# Mutations in a minibinder directed at TsaE

## The starting design

The starting design is a 65-residue minibinder modelled against the tRNA threonylcarbamoyladenosine biosynthesis protein TsaE from an Actinomycetes bacterium.

Target: MGQPGELTLVTHGPKETRAAAAQIATLLQPRDIVLLSGELGSGKTVFVQGLAAGLGVNERVTSPTFTLARRYAATIPLVHVDVYRLDRVQELFDLGLDEFGDDAVLAVEWGDAVSSHLPGDRLEVELAMTGPDRAKDDDRFVTMTLQGRSWWRRRDALLAMLTGVWQ

Starting design: MSKLLDFLIEKFKEMMENLGVPTEGFRYDLVKKNGKVYLEVERKGFPKVFIRVPEDLVAKVEAIQ

Predicted structure:
Amino acid sequence: MGQPGELTLVTHGPKETRAAAAQIATLLQPRDIVLLSGELGSGKTVFVQGLAAGLGVNERVTSPTFTLARRYAATIPLVHVDVYRLDRVQELFDLGLDEFGDDAVLAVEWGDAVSSHLPGDRLEVELAMTGPDRAKDDDRFVTMTLQGRSWWRRRDALLAMLTGVWQ
Amino acid sequence: MSKLLDFLIEKFKEMMENLGVPTEGFRYDLVKKNGKVYLEVERKGFPKVFIRVPEDLVAKVEAIQ
Repeated sequence: MGQPGELTLVTHGPKETRAAAAQIATLLQPRDIVLLSGELGSGKTVFVQGLAAGLGVNERVTSPTFTLARRYAATIPLVHVDVYRLDRVQELFDLGLDEFGDDAVLAVEWGDAVSSHLPGDRLEVELAMTGPDRAKDDDRFVTMTLQGRSWWRRRDALLAMLTGVWQ
Repeated sequence: MSKLLDFLIEKFKEMMENLGVPTEGFRYDLVKKNGKVYLEVERKGFPKVFIRVPEDLVAKVEAIQ
């Protein structure tokens, strides 16, 4: 079987996108990687803000446009990376993955550009304005692809959480 | 309601019951778009979710008929 698990959640506005991400964050573990993809303005940073809230980050989360990565303190720290602004993909690996990933969750915006350089065990999140259903103006289709054995084990819990059991 | 939909609803309910999660109030539908098949799951007050159905599972369930 090589077929990855794929779930698409429909959110109605950025508040719902943040809330969904915050719930997803409760399933994150140290060394987890979340790759975010989607067009400019699709909500990647909004999703990361939600992850940060779910991990208990108490400071403002903004895109690391002028830096390669930002680390946020929490019980499980969050490292937020935006590779769109990197001149060199190798520089990202030199700076961050070994040192950042020991105790942290790594959230990478524009991660499809570097996905071949990252471990295969990861959560891939695509944010789009179109999907399996007809979209309204503020709708987002948040497609999660669960890659690797550790994420396959979490699939049922994730699905239960997203479909109406927020604890 | 198709045999595939009935099968997928049963599997979804089994999964939720194994987690101790009630399944009352869910609405289900089968959605096909761009050659892909999804189980649509929705509960009032919660976001809609589309679960991708593997192509080999679609073929297997349809072949039983």

All structures and binding effects are computed predictions, not experimental measurements.

The binder's third strand pairs with a target strand: Lys48, Phe50 and Arg52 form backbone hydrogen bonds with target Val10, Thr8 and Glu6, respectively. The binder's first helix lies against the target helix bearing Asp156, Leu159 and Ala160, while its sheet meets the target loop around Pro132.

Each design is made from the best one so far, the parent, and its mutations carry forward only if it becomes the new parent.

## Val49 to Thr

Val49 to Thr makes the binder less sticky toward the target in the prediction. Val49, on the third strand, rests against target Leu162 and Thr163, but the mutant cannot be placed reliably. Threonine is similar in size, so the likely cost is burying a hydroxyl beside nonpolar groups.

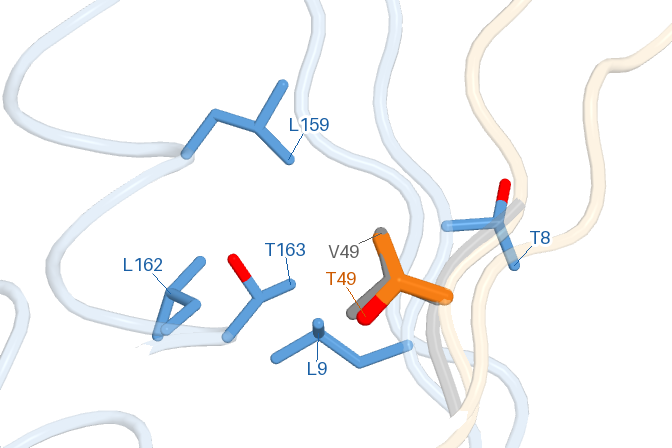
Val49 to Thr, with the old side chain in gray, the new in orange, and target residues including Leu162 and Thr163 in blue. Only one of the repeated predictions is pictured each time, with dashes for its possible hydrogen bonds; only those that persist from model to model count as bonds in the text.

## Leu19 to Met

The Leu19 to Met variant's predicted affinity increases. From the first helix, leucine contacts only target Asp156, whereas methionine also reaches Ala157 and Ala160. Its longer, flexible chain probably follows the target helix more closely. This design becomes the parent.

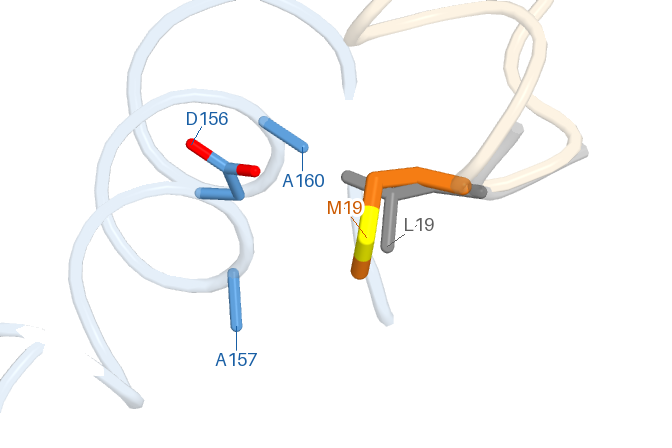
Leu19 to Met beside target Asp156, Ala157 and Ala160.

## Val31 to Ile and Arg43 to Lys

Relative to the parent, Val31 to Ile with Arg43 to Lys is predicted to disfavor complex formation. On the first strand, isoleucine firms up a marginal contact with target Pro132. In a binder loop, lysine loses arginine's glancing contact with target Thr163 and Gly164. Neither mutation can be blamed individually.

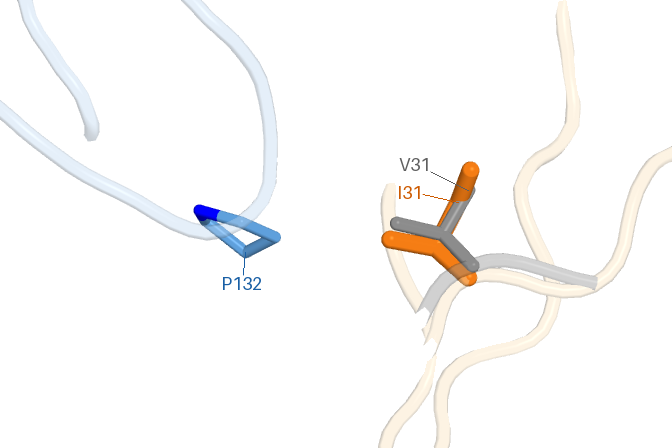
Val31 to Ile beside target Pro132.

## Phe12 to Tyr, Lys48 to Tyr, Phe50 to Tyr and Arg52 to His

Tyrosines at 12, 48 and 50 with histidine at 52 are expected to weaken the complex greatly. No dependable binding geometry emerges. In the parent, Phe12 meets target Leu159, Phe50 covers target Val10, Pro132 and Asp133, and Lys48 and Arg52 form salt bridges with target Asp133 and Glu6. Losing both charges while adding hydroxyls at packing sites may explain the drop.

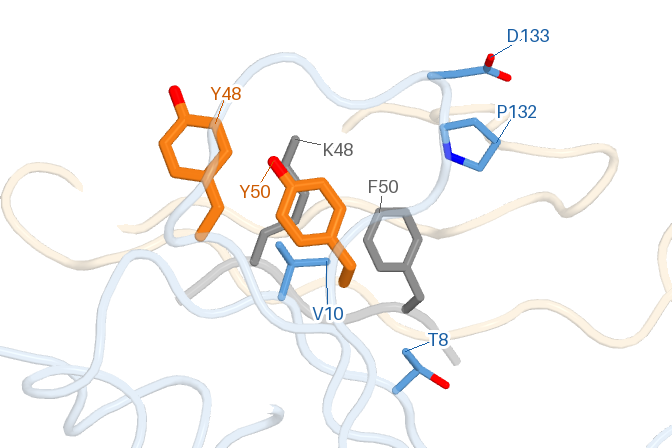
Phe50 to Tyr and Lys48 to Tyr near target Thr8, Val10, Pro132 and Asp133.

## Lys3 to Pro

The prediction classes Lys3 to Pro as about neutral for affinity. Neither residue holds a contact with the target. Proline usually disrupts helices, but is plausibly tolerated this near the start of the first helix. The parent keeps Lys3.

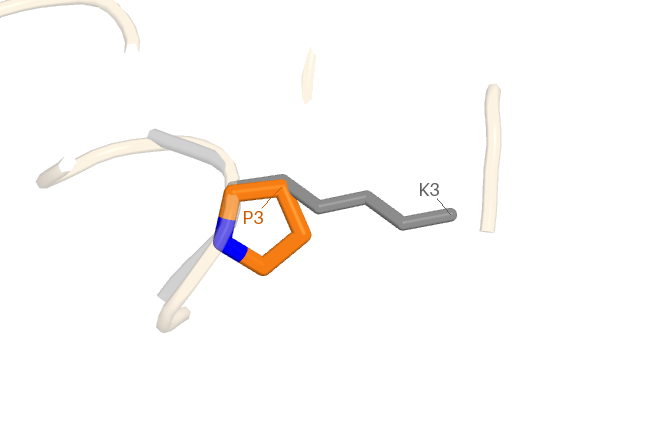
Lys3 to Pro, with no target residue near enough to draw.

## Met16 to Ala

With Met16 to Ala in the sequence, computed affinity is essentially unchanged. This first-helix position loses its contact with target Ala160, but binder Val21 takes it up and Phe12 reaches target Thr163, which may compensate. The parent stands.

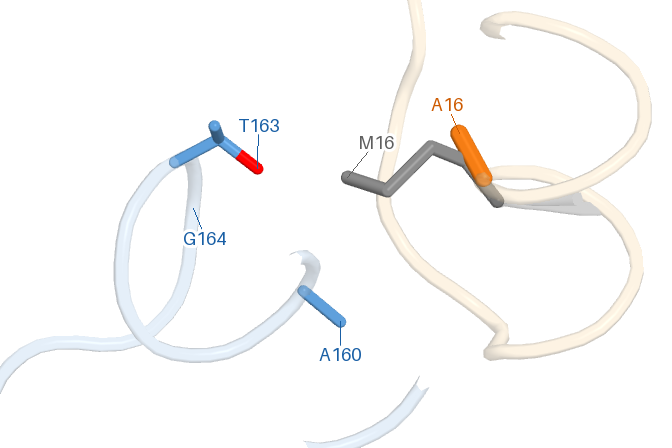
Met16 to Ala near target Ala160, Thr163 and Gly164.

## Tyr38 to Ala

Tyr38 to Ala leaves the modelled binder less sticky. The tyrosine, on the second strand, lies against target Pro132, and alanine makes no lasting contact. Aromatic rings stack well on proline, so this lost packing probably accounts for the decline.

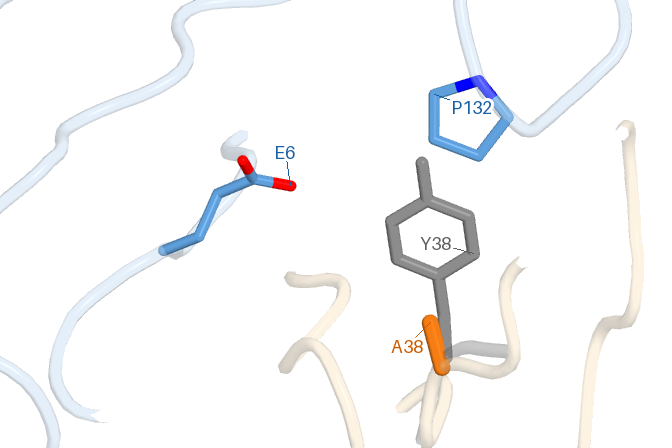
Tyr38 to Ala near target Glu6 and Pro132.

## Phe50 to Tyr

Predicted affinity decreases for Phe50 to Tyr alone. Tyrosine keeps the backbone bond to target Thr8 and the packing against Val10, Pro132 and Asp133, and even adds a hydrogen bond to Asp133. The contacts do not explain the loss; perhaps the new bond fails to repay the cost of stripping water from both partners.

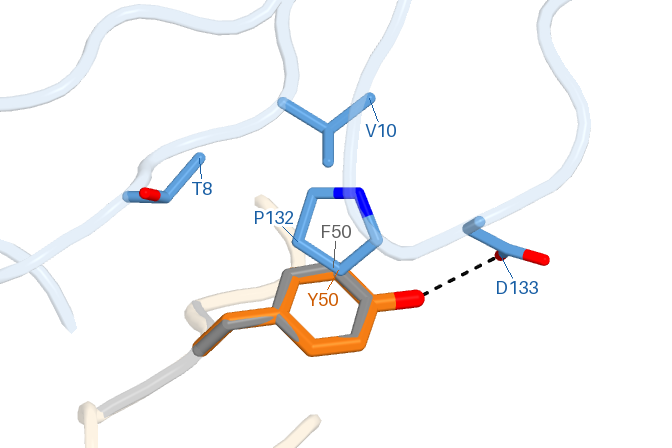
Phe50 to Tyr among target Thr8, Val10, Pro132 and Asp133.

## Arg43 to Ser

Compared with the parent, Arg43 to Ser seems to disfavor binding in the model. Arginine only brushes target Thr163 and Gly164, while serine hydrogen-bonds to the Thr163 backbone, and binder Phe12 gains contact with that residue too. These apparent gains leave the result unexplained.

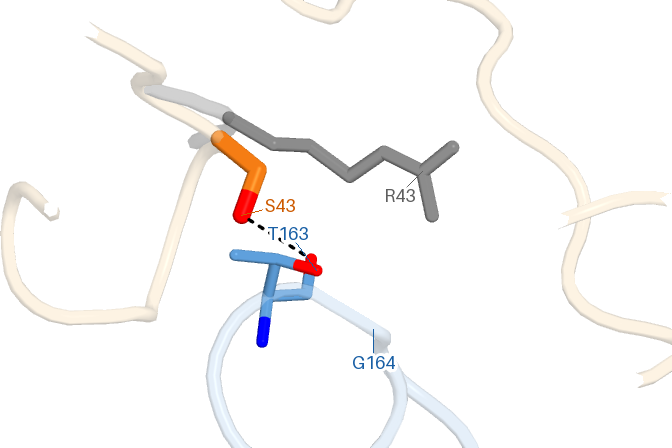
Arg43 to Ser beside target Thr163 and Gly164.

## Asn18 to Arg

Asn18 to Arg is expected to strengthen the complex. Asparagine, on the first helix, has no stable target partner, whereas arginine forms a salt bridge with target Asp156. Its reach and positive charge apparently suit this acidic spot. The design becomes the parent, carrying Arg18 and Met19.

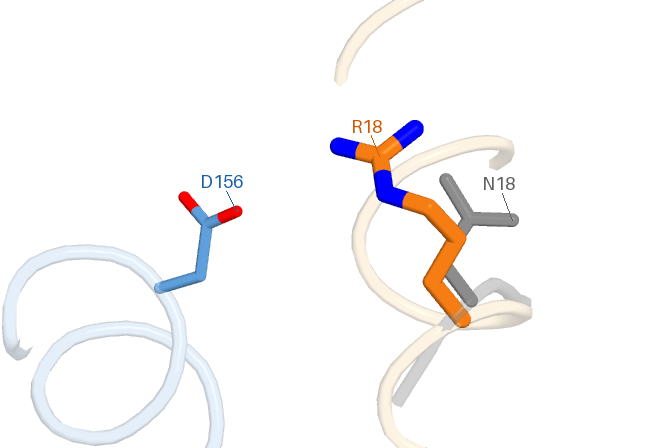
Asn18 to Arg beside target Asp156.

## Phe50 to Leu

Phe50 to Leu is computed to be affinity-reducing. Leucine keeps the backbone bond to target Thr8 and leans on that residue, but gives up target Val10, Pro132 and Asp133. Binder Phe46 also loses target Val165. Leucine appears too small to bridge the target's strand and loop.

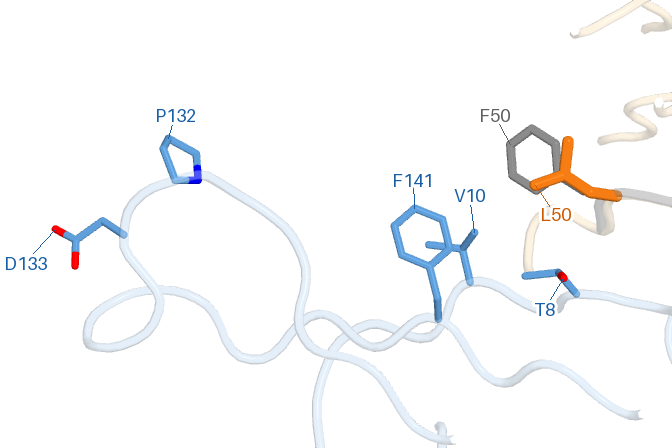
Phe50 to Leu among target Thr8, Val10, Pro132, Asp133 and Phe141.

## Phe50 to His

Once Phe50 becomes His, predicted affinity is far lower. The binder's placement is too uncertain to assign new contacts. A smaller, more polar ring probably substitutes poorly for phenylalanine against target Val10 and Pro132. Together with the tyrosine and leucine results, this suggests that both size and nonpolar character matter here.

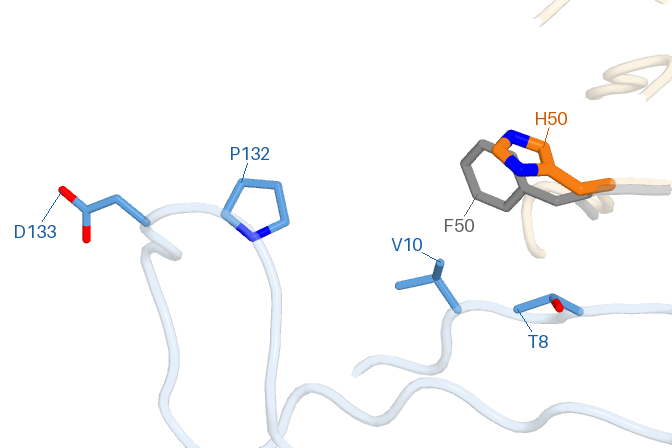
Phe50 to His with target Thr8, Val10, Pro132 and Asp133.

## Phe12 to Met and Met19 to Asn

Phe12 to Met with Met19 to Asn loosens the binder's predicted hold. Position 12 loses target Leu159, and position 19 keeps target Ala160 but loses Asp156 and Ala157. Binder Val21 shifts from target Gly164 to Ala160, and binder Met16 and Phe46 also shed contacts. Thinner packing along the target helix is a likely cause, though each mutation's share is unknown.

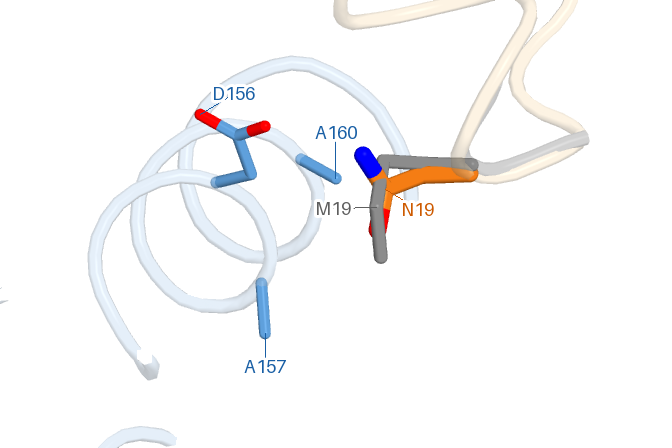
Met19 to Asn beside target Asp156, Ala157 and Ala160.

## Arg43 to Gln

The Arg43 to Gln variant's computed affinity falls. Like serine, glutamine replaces arginine's faint contacts with a hydrogen bond to the target Thr163 backbone, while binder Val21 loses target Gly164. Why arginine is preferred remains unclear from the contacts.

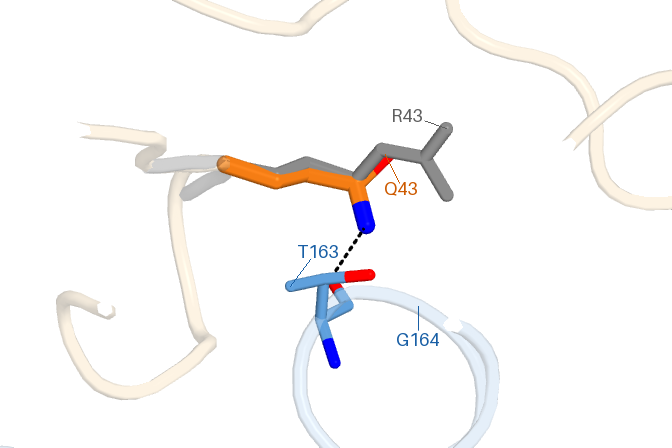
Arg43 to Gln beside target Thr163 and Gly164.

## Val31 to Ile and Val41 to Glu

Against the parent, Val31 to Ile with Val41 to Glu is predicted to disfavor complex formation strongly. Position 31 still only grazes target Pro132. On the second strand, Glu41 presses on target Thr163, which valine merely skims, while binder Phe46 loses Thr163 and binder Pro47 loses target Trp166. A partly buried charge may disturb this loop, but glutamate is not tested alone.

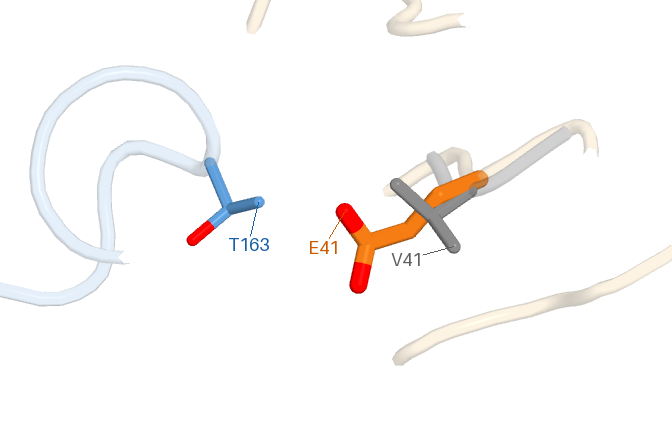
Val41 to Glu beside target Thr163.

## Phe26 to Met and Lys33 to Tyr

Phe26 to Met with Lys33 to Tyr is expected to stabilize the complex. Met26 preserves a loop contact with target Thr163. On the first strand, Tyr33 trades lysine's hydrogen bond to the target Gly131 backbone for packing on that residue, and keeps Pro132. The flat ring may suit this target loop, although the mutations' effects cannot be separated. Binder Phe12 and Ile51 lose target Leu159 and Leu7, respectively, yet the design becomes the parent.

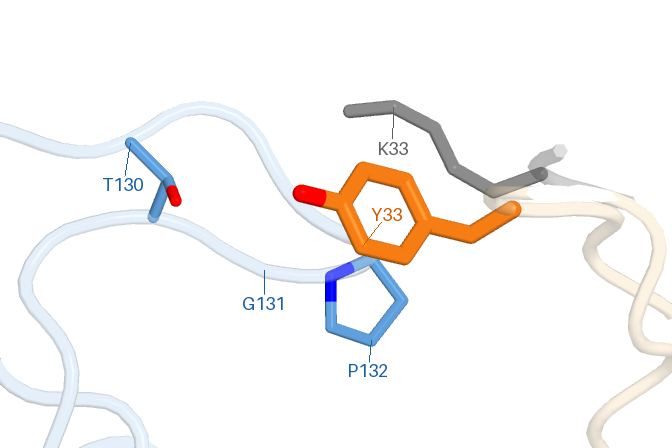
Lys33 to Tyr beside target Thr130, Gly131 and Pro132.

## Asp6 to Lys, Met16 to Ala, Glu55 to Asp and Gln65 to Glu

With Lys6, Ala16, Asp55 and Glu65 in place, predicted affinity is higher. Asp55, on the second helix, gains a backbone hydrogen bond to target Gln3, while positions 6 and 65 stay off the interface. Ala16 again cedes target Ala160 to binder Val21, which leaves target Gly164 and Val165. Binder Val49 and Ile51 pick up target Leu162 and Leu7, and binder Phe46 loses target Trp166. Met16 to Ala alone is about neutral in an earlier parent, and no single mutation can be credited. All four pass into the new parent.

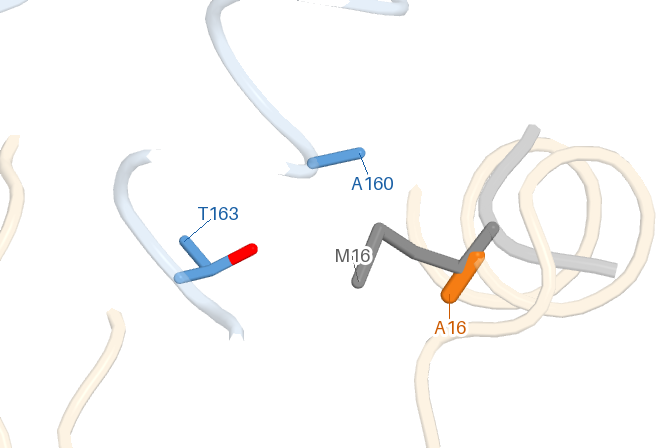
Met16 to Ala near target Ala160 and Thr163.

## Lys11 to Arg

Lys11 to Arg makes the modelled binder about as sticky as before. Lysine, on the first helix, has no persistent target contact, and arginine just reaches target Met1. Keeping the charge at a peripheral site presumably changes little, and the mutation is not retained.

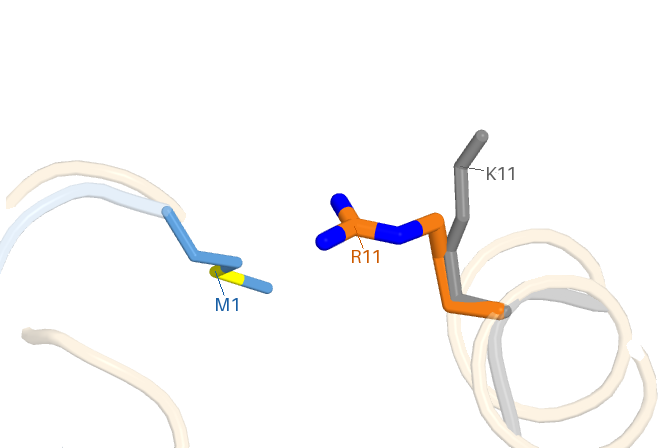
Lys11 to Arg near target Met1.

## The final design

The best design overall combines Asp6 to Lys, Met16 to Ala, Asn18 to Arg, Leu19 to Met, Phe26 to Met, Lys33 to Tyr, Glu55 to Asp and Gln65 to Glu. It is predicted to bind far better than the starting design, with a confidently modelled interface.

Final design: MSKLLKFLIEKFKEMAERMGVPTEGMRYDLVKYNGKVYLEVERKGFPKVFIRVPDDLVAKVEAIE

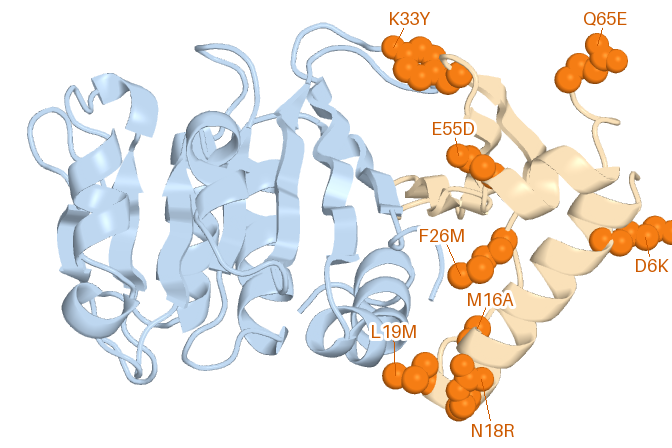
The final complex, with the target pale blue, the binder pale orange and side chains that differ from the start as orange spheres.

## What the predictions favor

The predictions favor pairing with the target strand through binder positions 48, 50 and 52, with Lys48 and Arg52 facing target Asp133 and Glu6. They prefer nonpolar valine at 49 and phenylalanine at 50. Target Pro132 appears to suit aromatic partners, supported directly for binder Tyr38 and only in combination for Tyr33. Along the target helix, they favor binder Met19 for packing and Arg18 opposite target Asp156, alongside nonpolar binder Phe12 and Met15.

They disfavor polar or smaller replacements at 50, threonine at 49, alanine at 38, replacing Arg43 and, less certainly, glutamate at 41. An extra hydrogen bond alone is a poor guide: at 43 and 50, designs gain one and still lose predicted affinity.